# Editing a minibinder against a Sphingomonas hemerythrin-like protein

The target is a hemerythrin-like domain-containing protein from Sphingomonas.

Target sequence: MPIAKLEREHRRILELAGSLEAIVAGPRPETPGLLMLARWNFTREVLSHLSNDDALVVVPLMGDRRPHIAQLAIQSRAQLRSLYDDFENHMDRWKGLPATTEWSYYRRDVQALIRRLRARIAAEESGIHHFLPVQRADPQPGLPADRRGVATE

Starting binder sequence: MADDLSFTDRLFGRIMALFILEFVESLKSYLESADDDDDDDDDVGEELEDFIESLRRHLRKAFPDDPDAQRAMERELDRLEERLRRRRR

Computed backbone of the complex, before any changes:
């Protein structure tokens, strides 16, 4: 069932966000090792999740027969593209360990990115996930378990 | 719709490539500061080796259709892993 998978991914992301946030809230590290690991784990998990979220929730609901749900999915997809742009801009701006004079700017950028991600997670779990039918997104027609390449339905 | 899935895969790859390149440069800099101490390096070193293995698994997505880049980056990761092992002794 894709909702359960996506919400497990949400919990993992929130854990990684907390780890990264704890590092940037503290003093600038003298070596980049722990920051790199936290940044990599967070970024990799988020990007994988956004791809899954797009394929399993957003794109299918853009075709929903109920117009208000399709419109919510369209708005959600625009936010999703904006999150990818934010991540790319963040990675392009912050190459390597930020200089001491830039550490507070780096902290704020990371915190802003995490805040936007937390807000999307909360909105999805309180909203758009409720419009996915147990069978509609998945079994019928499912993705991770039953819908991924299965045409017998 | 297939274009939409390809869109997110392409963005994943671009951002991953940026991160791998940055990681390699950051780790080179870390290893060049050879006067770092001892005990904490063992724990960090182990995590960095696991991280390098994870990056190997993403090279094809980060550098799609570019096996020369994949091989070059794999060689860089191999060198860095060996330097980490020597430093942990």

All structures and binding effects here are computed, not measured.

## I15F

I15, on the binder's first helix, rests against target L47, Y84 and E88. Is complex formation predicted to be favoured or disfavoured by I15F?

Result: Disfavoured. The variant has no reliably modelled pose, so contacts cannot explain the setback. The starting design remains the parent, the best design so far, on which the next edit is made.

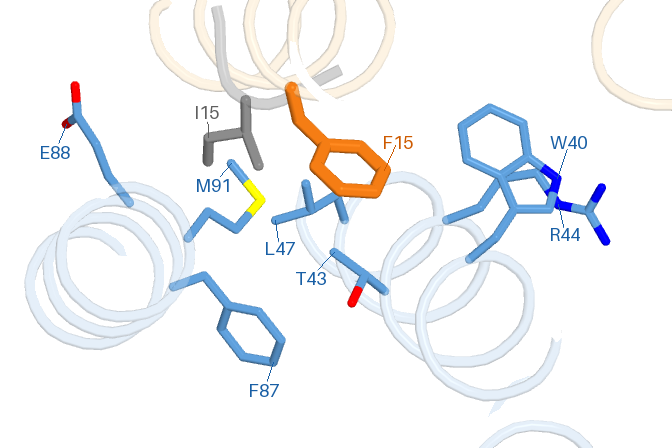
Binder edit I15F near target L47, F87 and M91, with the old side chain gray, the new one orange and target residues blue. Throughout, dashed lines are the polar contacts of just the one model drawn; the description keeps to bonds found in a majority of the models.

## L18K+S26W

On the first helix, L18 touches target M91 and S26 touches target M36. Should I prioritize L18K+S26W when choosing which binders to make?

Result: Yes, predicted binding rises greatly, and this variant becomes the parent. K18 forms salt bridges with target E88 and D92, while W26 covers target M36 and W40. The pose shifts, and binder E22 trades target R39 for K95. Charge pairing and a broader nonpolar contact could both help, but their contributions cannot be separated.

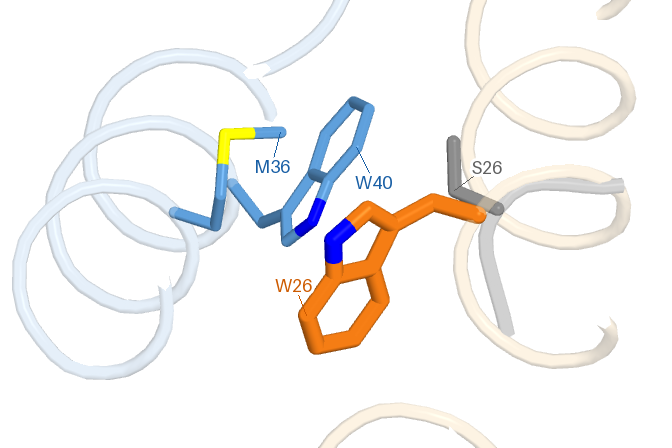
S26W beside target M36 and W40, with the old binder overlaid on the new pose.

## F12L+L48K

F12, on the first helix, lies against target L47, S51 and Y84. L48, on the second, meets target L37. Would F12L+L48K be expected to impair recognition of the target?

Result: Yes, severely, so the parent stays. L12 keeps only target S51, and K48 still touches target L37. The smaller leucine probably leaves space unfilled, while lysine brings charge to a nonpolar contact. Either could account for the loss.

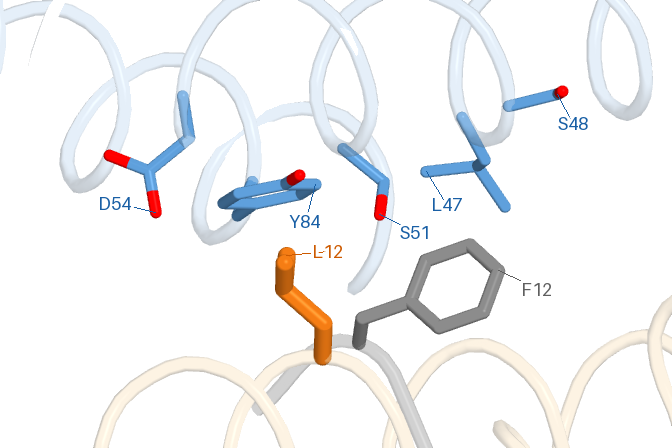
F12L among target L47, S51 and Y84.

## F51Y

F51, on the second helix, sits against target W40, N41 and R44. With F51Y, does the modelled binder become less sticky toward the target?

Result: Yes, less sticky, and the edit is dropped. Y51 keeps those neighbours and hydrogen bonds to the backbone of target W40, but binder E22 loses its salt bridge with target K95. The new bond may not repay the cost of stripping water from the hydroxyl.

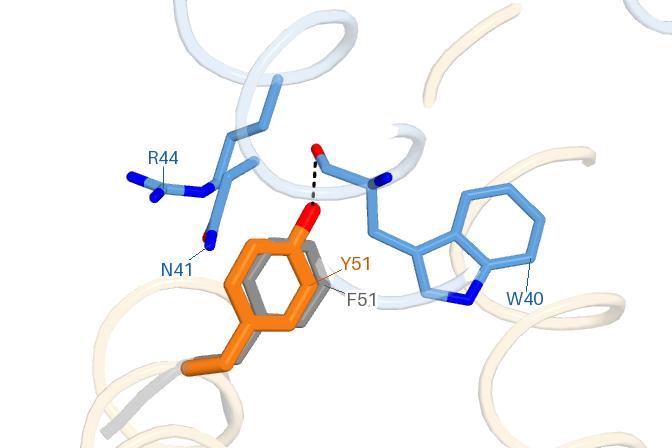
F51Y next to target W40, N41 and R44.

## I15F with K18 and W26

In the current parent, I15 still contacts target L47, Y84 and E88. Does the prediction favour or disfavour complex formation with I15F in this background?

Result: It favours it, and F15 joins the parent. The ring keeps those contacts and also reaches target F87 and M91, filling out a largely hydrophobic patch. The same edit set the starting design back, so the shifted pose that came with L18K+S26W may be what accommodates it.

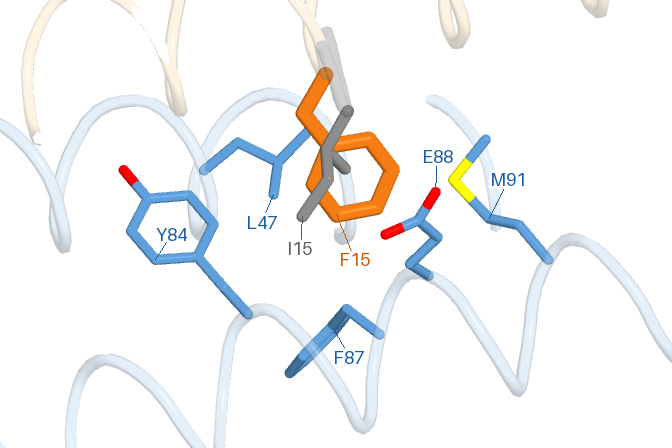
I15F among target L47, Y84, F87, E88 and M91.

## E47D

Binder E47, on the second helix, leans on target L37. Does E47D deserve priority when choosing binders to make?

Result: Not particularly; predicted binding is about the same, and the parent keeps E47. The shorter aspartate retains both the negative charge and the contact with target L37, which may be why little changes.

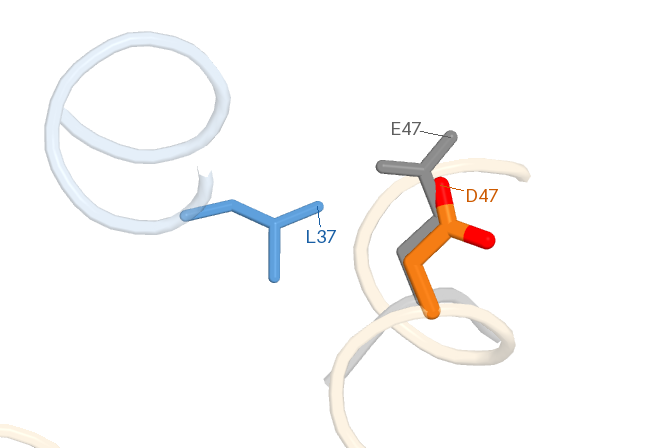
E47D beside target L37.

## W26F+S54Q

W26 covers target M36 and W40, and binder S54, on the second helix, hydrogen bonds to target R44. Is it true that W26F+S54Q would impair predicted recognition?

Result: True, and by a large margin, so neither edit is kept. F26 touches target P32, M36 and W40, and Q54 preserves the hydrogen bond, while binder Y30 loses target P32. The smaller ring may cover its patch less well, but the contacts change too little to assign blame.

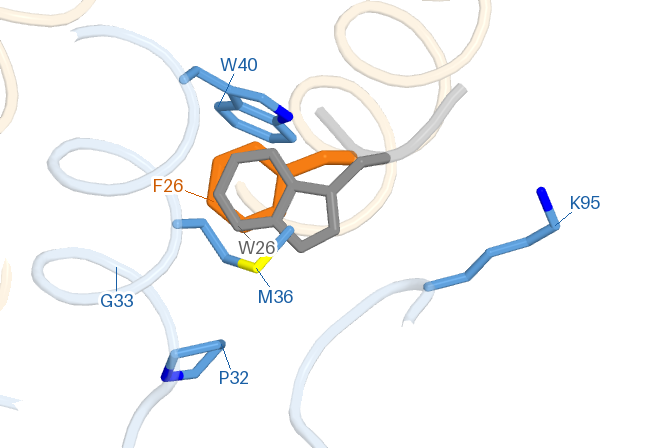
W26F near target P32, M36 and W40.

## L55M

L55, on the second helix, only grazes target R44. Is the L55M variant expected to be less sticky toward the target?

Result: Yes, much less, and the parent stands. M55 reaches target W40, but binder F19 loses target R44 and L47. The longer, flexible side chain may disturb neighbouring packing that is worth more than its own new contact.

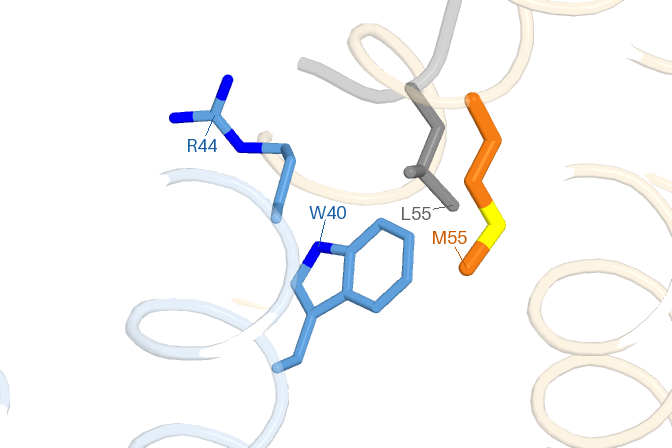
L55M near target W40 and R44.

## T8S+H58F

T8, on the first helix, hydrogen bonds to target D54 and R77. H58, on the second, makes only slight contact with target R44. Is complex formation computed to be favoured or disfavoured by T8S+H58F?

Result: Favoured, and both edits pass into the parent. S8 keeps the bond to target D54 and swaps the one to R77 for one to the backbone of target S51. F58 settles against target R44. A smaller hydroxyl residue may fit this polar spot better, and an aromatic ring suits arginine, but neither edit is tested alone.

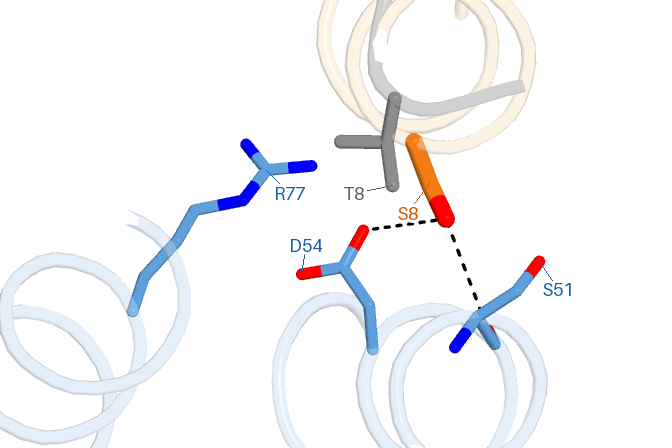
T8S with target S51, D54 and R77.

## I20S+V44D

I20, on the first helix, has no stable contact with the target. V44, on the second, nestles against target G33, L34 and L37. Should I move I20S+V44D up my list of binders to make?

Result: No, predicted binding falls sharply, and the parent is unchanged. S20 touches target W40. D44 hydrogen bonds to target T31 and the G33 backbone but gives up L34 and L37, and binder W26 loses target W40. Charge probably suits this leucine patch poorly, though removing I20 could also weaken the binder's own packing.

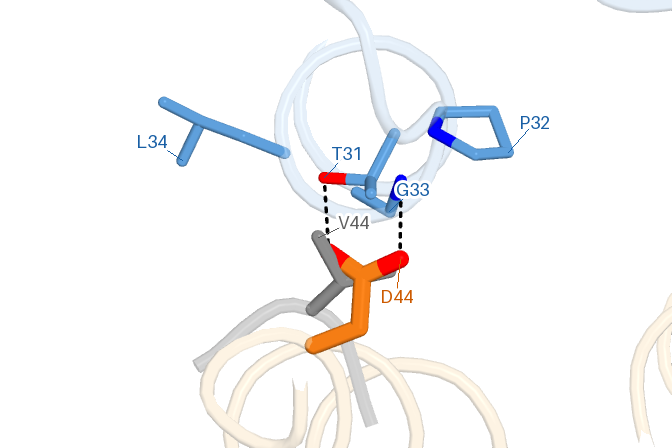
V44D near target T31, G33 and L34, with the old binder overlaid on the new pose.

## E47F

Binder E47 still rests on target L37. Would E47F harm recognition in the model?

Result: Yes, badly, so it is discarded. F47 also contacts target L37, but on the first helix M16, K18 and F19 lose target L47, M91 and R44, respectively. Since aspartate is tolerated here, the bulky ring may be nudging the binder away from better contacts.

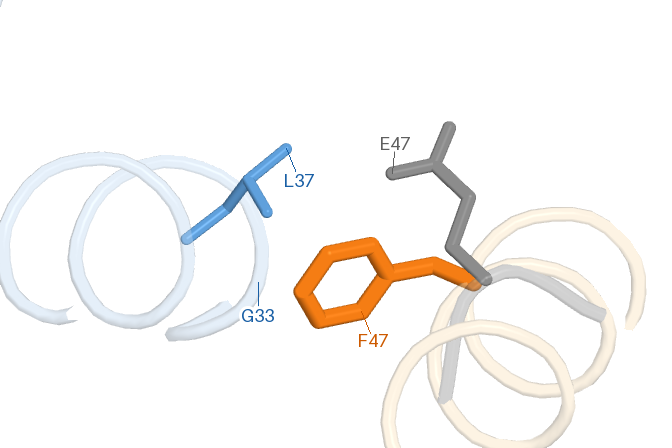
E47F by target G33 and L37, with the old binder overlaid on the new pose.

## L11R+L55M

L11, on the first helix, lies against target Y84, while L55 now has no consistent target contact. Does L11R+L55M make the binder less sticky in the prediction?

Result: Yes, far less, and the parent is retained. R11 keeps target Y84 and adds a salt bridge with target D85, while M55 touches target R44. Binder F12 loses target S48 but gains Y84. L55M alone hurt an earlier parent, so it could explain this loss without help from L11R.

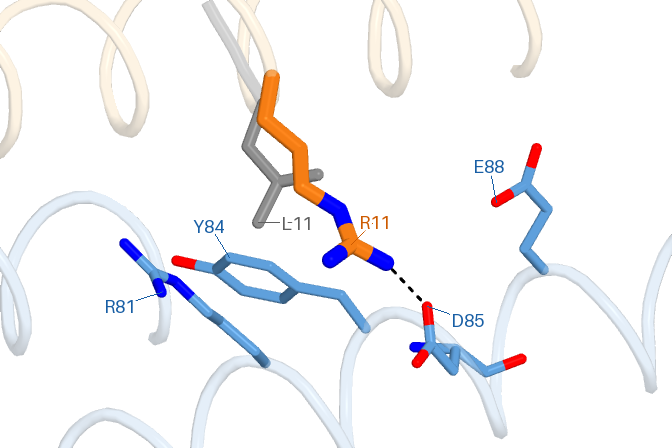
L11R near target Y84 and D85.

## L11R+E47F

The parent's L11 touches target Y84, and its E47 touches target L37. Is complex formation expected to be favoured or disfavoured by L11R+E47F?

Result: Strongly disfavoured, so neither edit goes forward. R11 again pairs with target D85, and F47 contacts target L37 and N41. Binder M16 and F19 both lose target L47. E47F is already very costly alone, and the added salt bridge does not rescue it.

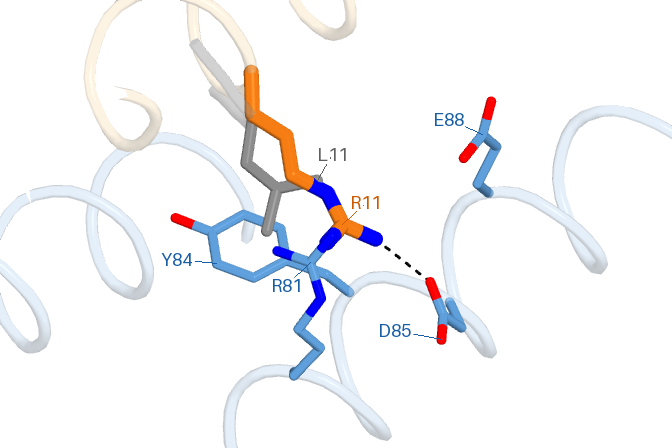
L11R with target R81, Y84, D85 and E88.

## L11R+F51L

L11 contacts target Y84, and F51 lies across target W40, N41 and R44. Is L11R+F51L worth prioritizing?

Result: No, predicted binding falls, and the parent stays. R11 forms salt bridges with target D85 and E88 and hydrogen bonds to the Y84 backbone. L51 keeps target W40 and R44 but loses N41. Losing the ring may outweigh the new polar contacts, or arginine may itself be a poor replacement for leucine.

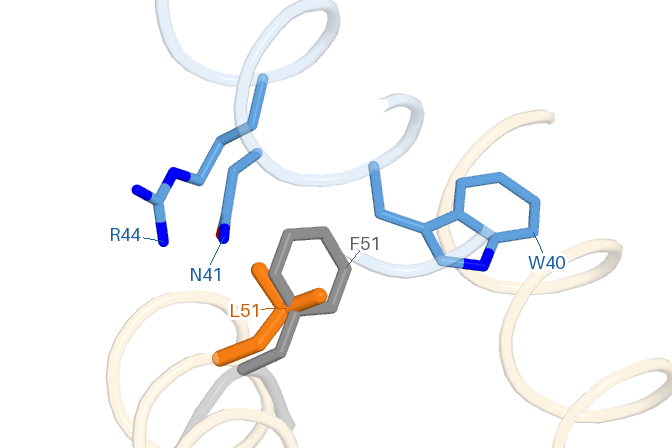
F51L beside target W40, N41 and R44.

## V44D+L55M

V44 fits against target G33, L34 and L37, and L55 makes no lasting target contact. True or false: V44D+L55M would impair computed recognition?

Result: True, and heavily, so the variant is set aside. The pose shifts, D44 is left with only a hydrogen bond to the target G33 backbone, and M55 meets target W40. Binder F19 loses target R44. Lost leucine contacts are a plausible cause, but L55M is harmful by itself, so the share due to V44D is unknown.

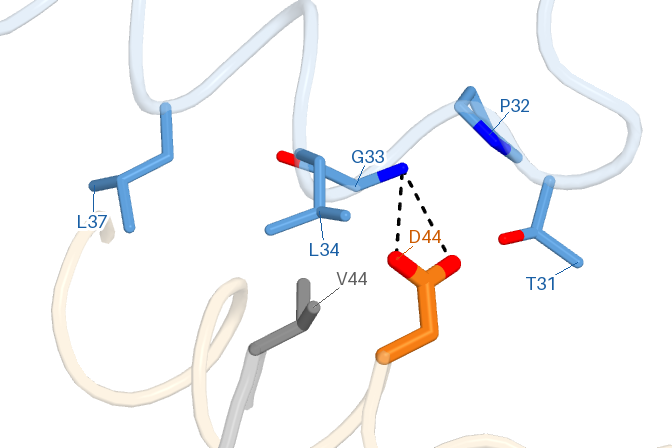
V44D near target G33, L34 and L37.

## What this target wants from a binder

The best design overall carries T8S+I15F+L18K+S26W+H58F. Its modelled interface is confident, and it is predicted to bind far better than the starting design.

Final binder sequence: MADDLSFSDRLFGRFMAKFILEFVEWLKSYLESADDDDDDDDDVGEELEDFIESLRRFLRKAFPDDPDAQRAMERELDRLEERLRRRRR

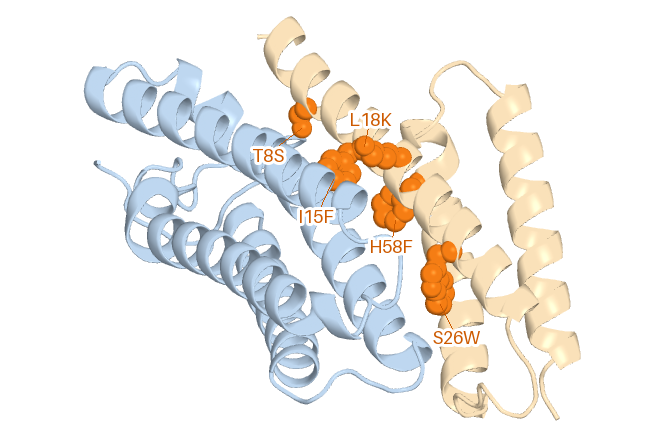
The whole final complex, with the target pale blue, the binder pale orange and side chains that differ from the start as orange spheres.

The predictions favour an aromatic face on the binder's first helix. F12, F15 and F19 surround target L47, with F15 extending to target Y84, F87 and M91, while F19, F23 and W26 contact target W40. Phenylalanine at position 15 helps only in the background containing K18 and W26.

Polar residues flank this face. Binder D4 pairs with target R77, and the small hydroxyl residue S8 bonds to target D54. Binder K18 supplies positive charge for target E88 and D92, and E22 supplies negative charge for target K95.

On the second helix, the predictions favour nonpolar V44 and L48 against target L37, phenylalanines at 51 and 58 against target R44, and either acidic residue at 47.

The clearest edits to avoid are E47F, F51Y and L55M, each unfavourable alone. Smaller side chains at 12, 26 or 51 and new charges at 11, 44 or 48 appear only in losing pairs, so the case against them is less certain. Across these predictions, an added hydrogen bond or salt bridge often fails to help when existing packing is lost.